The starting design was a nanobody of 124 residues, modelled against an ABM domain-containing protein from Mycobacteriaceae.

Target sequence: MRRAAVVQYHTSADSAGHNRNLIEEVLIELAARDPGGLDYQVFQFEDGTGFLHLAVFDGTADPFADCAADREFHRELEQRLATPPIISRAMLIGAYFGRNR

Starting design: EVQLVESGGGLVQPGGSLRLSCAASGFKLGGFSEIGWVRRAPGKGEELVARIYIRNSDTSYADSVKGRFTISADISKNTAYLQMNSLRVEDTAVYYCAKLSLFSFSDDYRADYWGQGTLVTVSS

Predicted complex (target, then binder):
């Protein structure tokens, strides 16, 4: 059974663009490295400053351990924040992904 | 670039005290920062002995050190501290200051940056 974590926070308005760019670099590196054991989605809210990270993972290894872009995302995260991150732990109970193929 | 420099280690007798310092540079300690002290002893894995979330001074400790160790920070000096009292031989280890990730998806802690470590030896 797969575990999930949801992380939510807001950045300052001035930091939102940079925060998004750093997240995009993480996703690019993950796609290239393809470490497995992780489904990862990140959302920017319509307010422009809210972010939600959704990770579904197999539980024991840190799939970000060798991800340089993730280290860069975290390097000065505290300087970009307007609210503290809130982490919610969960179990994946189901998923549906509709597509045109 | 982010640096963490530990100091204050040394040789101390059981029952004694030491105060470790962790001077940070390359980032400002404060706001949403989270700092931890991790120790490694020969033949043992690493242990996060204390952490502090600076914004509200939220602290937590490993059971092995609870009541004996106190983590603190002085934002004006960009420095974190570990006060170690009632030291025991089993506290002998290299102590590392770490800038902790504000969140991690694993069940364990994650450190983004580490200091070089300072040796604490507790021996008669």
């Amino acid at each position: 059974m797969r575990r999930a974590a949801v992380v939510q926070y807001h950045t300052s308005a001035d930091s939102a663009g940079h925060n998004r760019n750093l997240i995009e670099e993480v996703l690019i590196e993950l796609a290239a490295r393809d470490p497995g054991g992780l489904d990862y989605q990140v959302f920017q809210f319509e307010d422009g400053t809210g972010f939600l990270h959704l990770a579904v993972f197999d539980g024991t290894a840190d799939p970000f351990a060798d991800c340089a872009a993730d280290r860069e995302f975290h390097r000065e995260l505290e300087q970009r924040l307007a609210t503290p991150p809130i982490i919610s732990r969960a179990m994946l109970i189901g998923a549906y992904f509709g597509r045109n193929r | 670039e982010v640096q963490l420099v530990e100091s204050g280690g040394g040789l101390v007798q059981p029952g004694g005290s030491l105060r470790l310092s962790c001077a940070a540079s390359g980032f400002k300690l404060g706001g949403f920062s989270e700092i931890g002290w991790v120790r490694r002893a020969p033949g043992k894995g690493e242990e996060l002995v204390a952490r502090i979330y600076i914004r509200n001074s939220d602290t937590s400790y490993a059971d092995s050190v609870k009541g004996r160790f106190t983590i603190s920070a002085d934002i004006s000096k960009n420095t974190a501290y570990l006060q170690m009292n009632s030291l025991r031989v089993e506290d002998t280890a290299v102590y590392y200051c770490a800038k902790l990730s504000l969140f991690s998806f694993s069940d364990d802690y994650r450190a983004d940056y580490w200091g070089q470590g300072t040796l604490v030896t507790v021996s008669s």

All structures and outcomes described here came from computational prediction and assessment of the interface, not from measurement. Numbering is sequential along each chain and follows no antibody scheme.

The binder engaged mainly through CDR3. Its Phe103 lay between target strand residues Val7 and Ile87 and helix residues Phe73, His74 and Leu77, while its Phe105 rested among target Ala5, Val7, Tyr40, Ala55 and Phe64. The binder backbone from Ser104 to Ser106 hydrogen-bonded to target Arg89, and binder Lys99 and Arg110 formed salt bridges with target Glu78 and Asp70, respectively. In CDR1, Phe32 covered target Glu78 and the loop from Leu81 to Pro84. Each candidate carried mutations in the binder and was compared with its parent, the best design up to that point.

## Candidate 1: Phe27Trp/Leu102Tyr

Phe27Trp/Leu102Tyr weakened predicted binding to the target. In the parent, binder Phe27 only grazed target Glu78, and binder Leu102 lay against target Leu77 and Glu78. The candidate could not be placed reliably on the target. Both mutations added bulk beside the same helix, so crowding was a possible cause, but their effects could not be separated. Neither was kept.

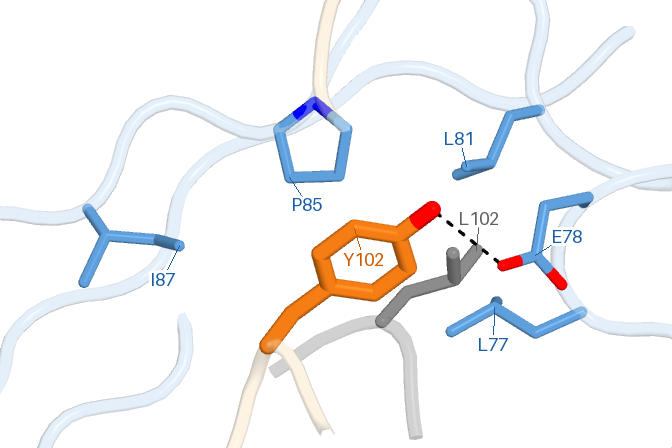
Leu102Tyr, with the old side chain in gray, the new one in orange, and target residues including Leu77, Glu78 and Pro85 in blue. In every panel, a dashed line is a polar contact in that particular model; the discussion ignores those that don't recur across predictions.

## Candidate 2: Phe32Gly

The computed interface of Phe32Gly was likely about as good as the parent's. Without the ring, binder residue 32 merely brushed target Pro84 and Pro85. Elsewhere, binder Asp107 gained a salt bridge with target Arg3, and binder Asp112 lost contact with target His74. The ring thus appeared dispensable, although the new salt bridge may have offset its loss. The parent was retained.

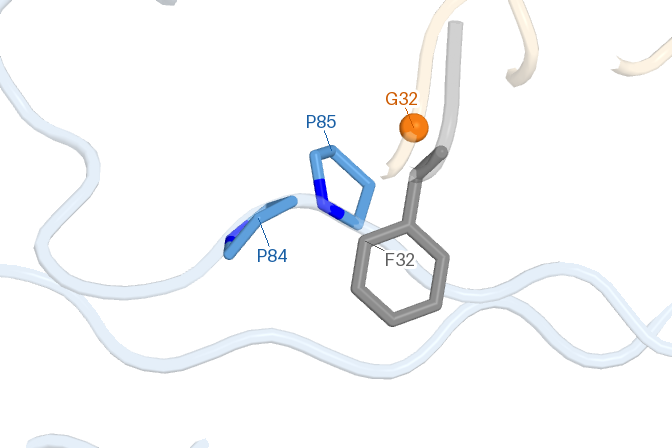
Phe32Gly near target Pro84 and Pro85, with the old binder superimposed on the new pose.

## Candidate 3: Phe32Tyr/Phe105Ile

With Phe32Tyr/Phe105Ile, the modelled grip on the target loosened. The first mutation added a hydroxyl to the ring covering the target loop, and the second put a smaller, branched side chain where a ring had met target Val7, Tyr40 and Phe64. No dependable binding arrangement emerged, and either change could have been responsible. The pair was discarded.

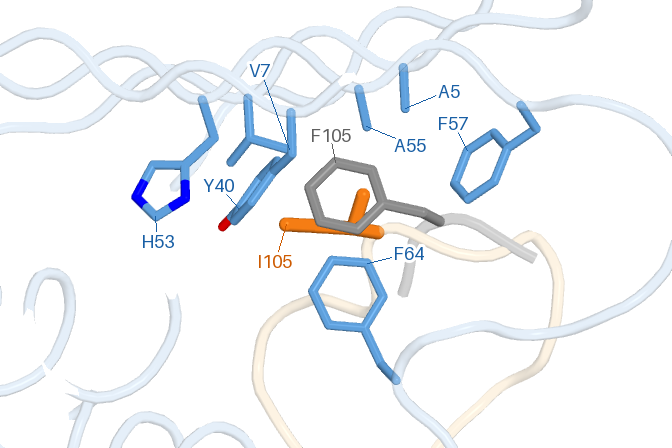
Phe105Ile with target residues including Val7, Tyr40, Ala55 and Phe64.

## Candidate 4: Ser104Gln

Ser104Gln was predicted to make a poorer binder than the parent. Binder Ser104 had bonded to target Arg89 through its backbone, which glutamine could in principle also do, yet the candidate's position on the target was uncertain. A long, flexible polar side chain may have fitted badly between the binder's Phe103 and Phe105. Serine was retained.

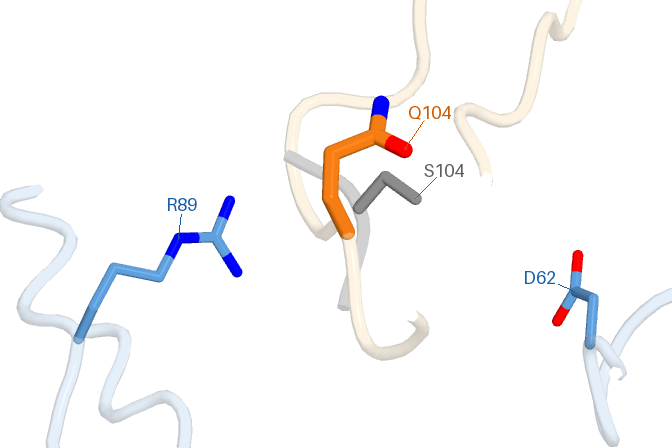
Ser104Gln with target Asp62 and Arg89.

## Candidate 5: Phe32Thr

The CDR1 mutation Phe32Thr weakened computed binding and was dropped. The parent's ring had spanned target Glu78 and Leu81 to Pro84, whereas threonine yielded no trustworthy model of the complex. Since glycine had been tolerated here, loss of the ring alone did not explain the result.

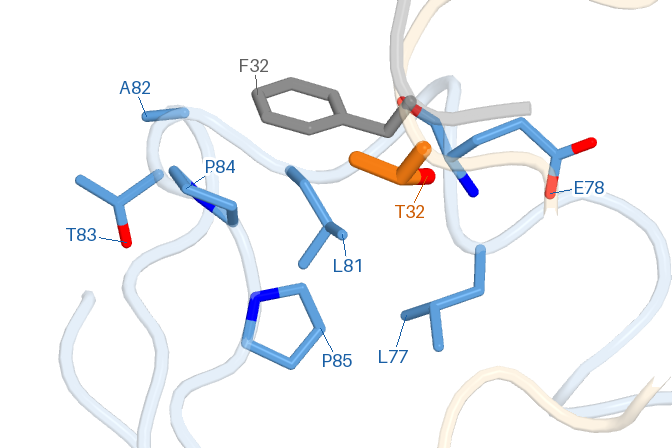
Phe32Thr with target residues including Glu78, Leu81 and Pro84.

## Candidate 6: Phe32Ser/Tyr113Ile

The predicted interface of Phe32Ser/Tyr113Ile was likely worse than the parent's. The binder gave up an aromatic ring on the target loop around Pro84 and another against target Arg75, and neither replacement could be located with confidence. Isoleucine lacks the flat face that tyrosine can offer an arginine, but its effect was not isolated. The parent stood.

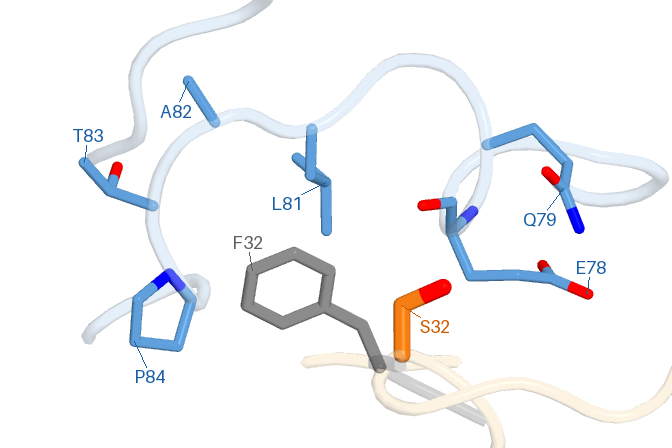
Phe32Ser near target Glu78, Leu81 and Pro84, with the candidate superimposed on the earlier design's pose.

## Candidate 7: Lys28Ala/Tyr113His

The modelled grip of Lys28Ala/Tyr113His neither tightened nor loosened appreciably. Binder residue 28 made no consistent target contact as either lysine or alanine. Binder His113 only skimmed target Arg75, on which tyrosine had rested, suggesting that close packing there was not essential in this parent. Neither mutation was carried forward.

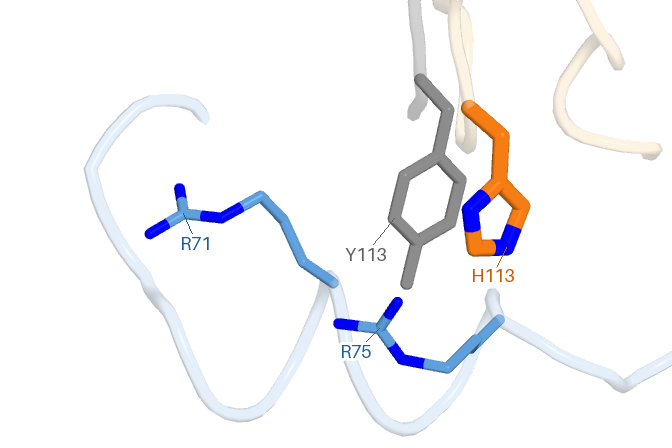
Tyr113His with target Arg71 and Arg75.

## Candidate 8: Asp112Trp

Asp112Trp was predicted to leave the binder about as good as its parent. Aspartate had contacted target His74, while tryptophan extended over target Phe64, Ala65, Asp70, Arg71 and His74 and hydrogen-bonded to Asp70. Binder Arg110 also gained a salt bridge with target Asp62. The contacts did not explain why this broader footprint brought no benefit, and the mutation was not adopted.

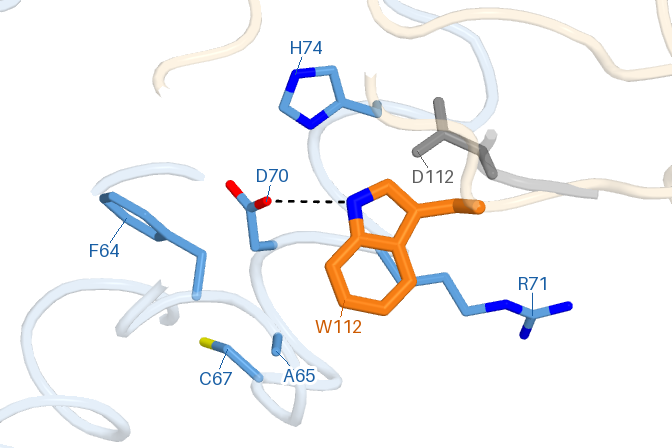
Asp112Trp with target residues including Phe64, Asp70, Arg71 and His74.

## Candidate 9: Gly30Asn

The CDR1 mutation Gly30Asn strengthened predicted binding. Glycine had made no lasting contact, but asparagine settled against target Glu78 and hydrogen-bonded to its backbone. New hydrogen bonds also joined the backbone of binder Lys28 to target Gln79, and binder Ser33 to target Glu78, while binder Asp107 formed a salt bridge with target Arg3. The short amide plausibly suited exposed backbone near the end of the target helix and helped seat the rest of CDR1. This candidate became the parent.

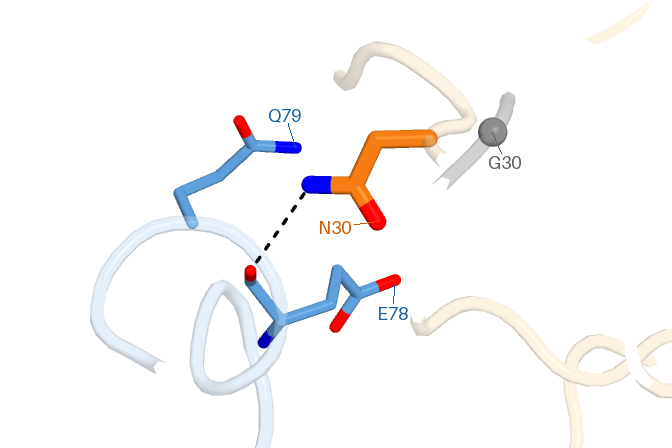
Gly30Asn with target Glu78 and Gln79.

## Candidate 10: Arg110Lys

The computed interface of Arg110Lys was likely on a par with that of the new parent. Lysine preserved the salt bridges that arginine made with target Asp62 and Asp70, suggesting that this acidic patch called for a positive charge on a long side chain more than for arginine itself. The parent was unchanged.

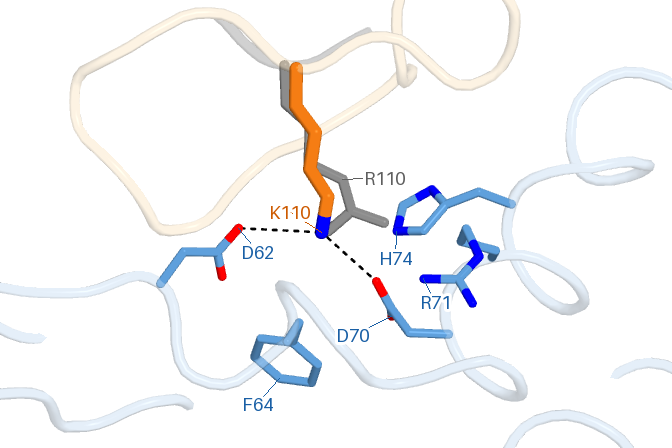
Arg110Lys with target residues including Asp62, Phe64 and Asp70.

## Candidate 11: Ser104Pro/Asp112Thr

With Ser104Pro/Asp112Thr, the predicted grip tightened greatly. Binder residue 104 exchanged its backbone hydrogen bond to target Arg89 for packing against target Ala5, Ile87 and Arg89. Binder Thr112 rested on target His74, which aspartate had scarcely reached in the parent. Binder Ser101 also gained packing and a hydrogen bond with that histidine, and framework Val2 met target Arg75. Meanwhile, binder Leu102 left target Leu77 and Glu78, and binder Phe32 left target Ala82.

Proline may have stiffened CDR3 while presenting a compact nonpolar surface to the target strands, and threonine may have fitted better beside the helix. Neither was tested alone, so the gain belonged to the pair. Both joined Gly30Asn in the new parent.

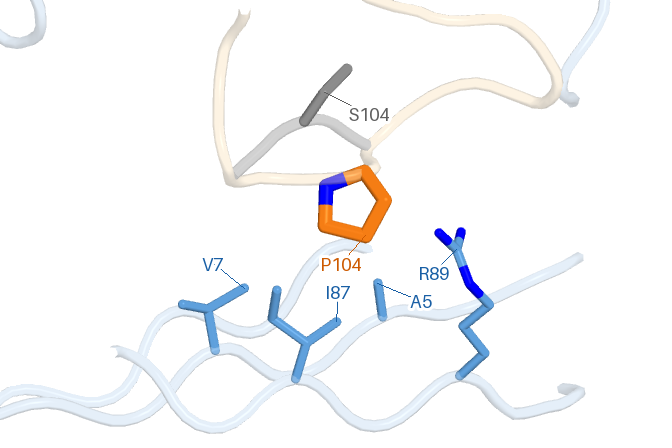
Ser104Pro with target Ala5, Val7, Ile87 and Arg89.

## Candidate 12: Arg110Asn/Tyr113Gln

Arg110Asn/Tyr113Gln was predicted to make a far poorer binder. In the parent, binder Arg110 paired with target Asp62 and Asp70 and lay against Phe64, while binder Tyr113 contacted target Arg71 and Arg75 and hydrogen-bonded to the Arg71 backbone. The candidate had no well-defined placement. Short, neutral asparagine could not replace the salt bridges, but losing the tyrosine ring may also have mattered. Both mutations were rejected.

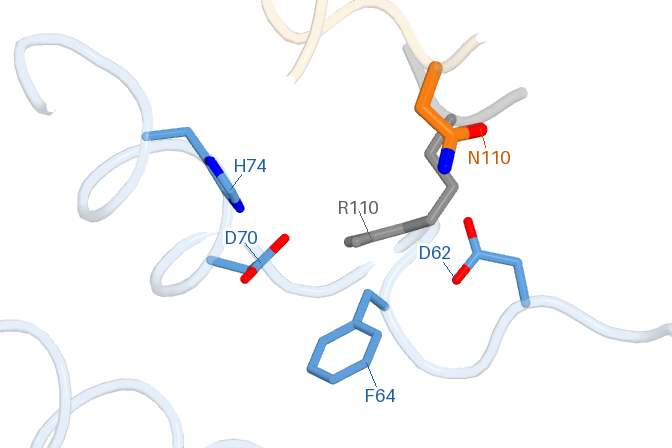
Arg110Asn with target Asp62, Phe64, Asp70 and His74.

## Candidate 13: Arg55Tyr/Phe105Ile

Arg55Tyr/Phe105Ile sharply weakened modelled binding. Binder residue 55, in CDR2, stayed against target Pro84. Binder Ile105, however, lay only on target Phe57 and Phe64, giving up the ring's contacts with Ala5, Val7, Tyr40, His53 and Ala55. Binder Ser101, Pro104 and Asp107 also lost packing, although the backbone of binder Ser106 bonded to target Arg89. Isoleucine probably could not fill the space occupied by phenylalanine, which agreed with candidate 3, though neither candidate isolated this mutation. The parent was kept.

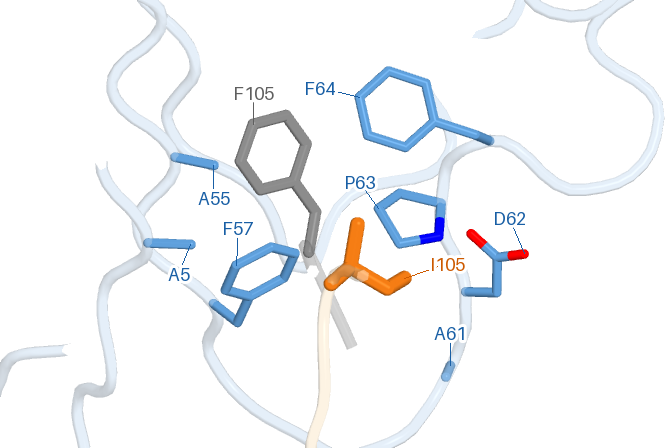
Phe105Ile with target residues including Ala5, Ala55, Phe57 and Phe64.

## Candidate 14: Ser106Trp

The predicted interface of Ser106Trp was likely worse than the parent's. Serine had lain against target Asp62, whereas tryptophan reached target Arg3, Ala4, Arg89, Ala90 and Met91 and hydrogen-bonded to the Ala4 backbone. Binder Leu102 and Phe103 gained packing, but binder Ser101 lost its hold on target His74, and binder Pro104 parted from target Ala5. Accommodating the indole may have shifted CDR3 away from more useful contacts. The mutation was set aside.

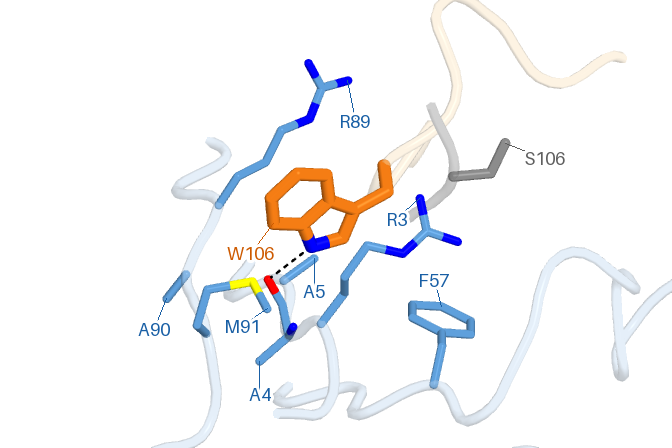
Ser106Trp near target Arg3, Ala4, Arg89 and Met91, with the old binder superimposed on the new pose.

## Candidate 15: Ser33Gly

With Ser33Gly, the computed grip loosened greatly. Serine had hydrogen-bonded to target Glu78, which glycine hardly touched, and a new backbone hydrogen bond between binder Asp107 and target Gly59 did not compensate. The hydroxyl probably helped satisfy the glutamate within the interface, although glycine could also have made CDR1 more flexible. Serine was retained.

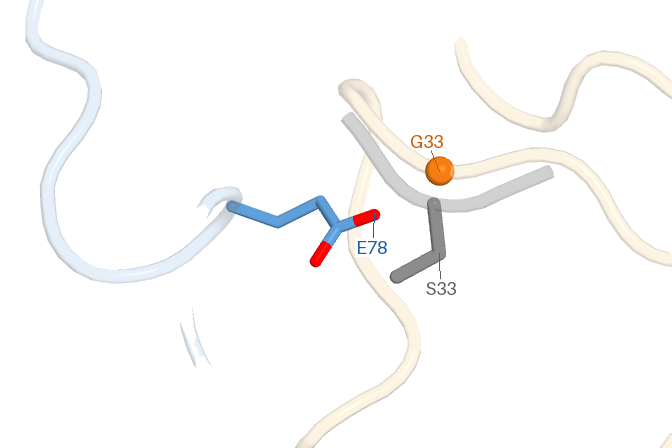
Ser33Gly with target Glu78.

## Candidate 16: Gly26Ala/Tyr113Arg

Gly26Ala/Tyr113Arg was predicted to leave a much poorer binder. Binder residue 26 lost its backbone hydrogen bond to target Arg75. Binder Arg113 gave up tyrosine's packing and its bond to the target Arg71 backbone, and placed a positive charge near target Arg75. Binder Phe32 and Ser33 gained some packing, while binder Asp107 lost some. Charge repulsion and the lost bonds were plausible causes that could not be disentangled, and neither mutation was kept.

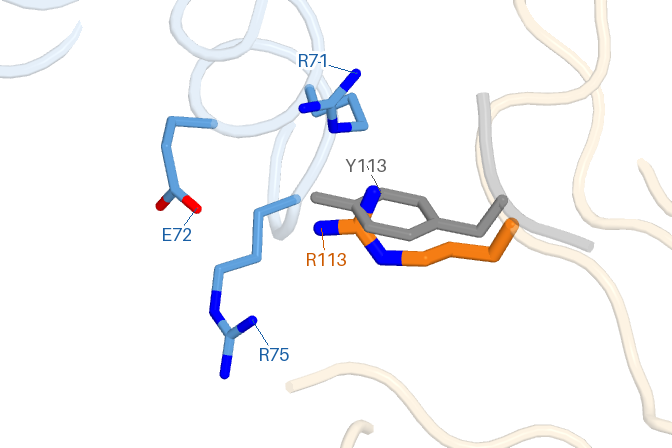
Tyr113Arg with target Arg71, Glu72 and Arg75.

## Final design and target preferences

The best design was candidate 11, carrying Gly30Asn/Ser104Pro/Asp112Thr. It was predicted to bind far better than the starting design, and its interface was modelled with confidence.

Final sequence: EVQLVESGGGLVQPGGSLRLSCAASGFKLNGFSEIGWVRRAPGKGEELVARIYIRNSDTSYADSVKGRFTISADISKNTAYLQMNSLRVEDTAVYYCAKLSLFPFSDDYRATYWGQGTLVTVSS

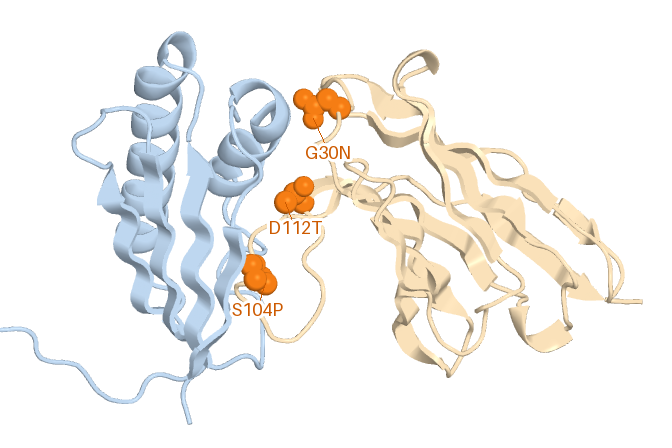
The whole final complex, with the target in pale blue, the binder in pale orange and the side chains of Gly30Asn/Ser104Pro/Asp112Thr as orange spheres.

The predictions favored a nonpolar CDR3 core, with binder Phe103 and Phe105 against the target surface around Val7 and His53 and a compact Pro104 between them, accompanied by Thr112 on target His74. Around this core they favored specific polar partners: binder Asn30, Ser33 and Lys99 for target Glu78, binder Ser101 for target His74, and arginine or lysine at binder position 110 for target Asp62 and Asp70. Tyrosine at binder position 113 suited target Arg71 and Arg75, and histidine was tolerated there in an earlier parent.

The predictions argued against glycine at binder position 33, threonine at 32, glutamine at 104 and tryptophan at 106. On the weaker evidence of paired mutations, they also disfavored isoleucine at 105, loss of the charge at 110 and arginine at 113. Extra contact area from a large ring was not enough to improve predicted binding, and the gains came with small side chains that appeared to help neighbouring residues engage the target.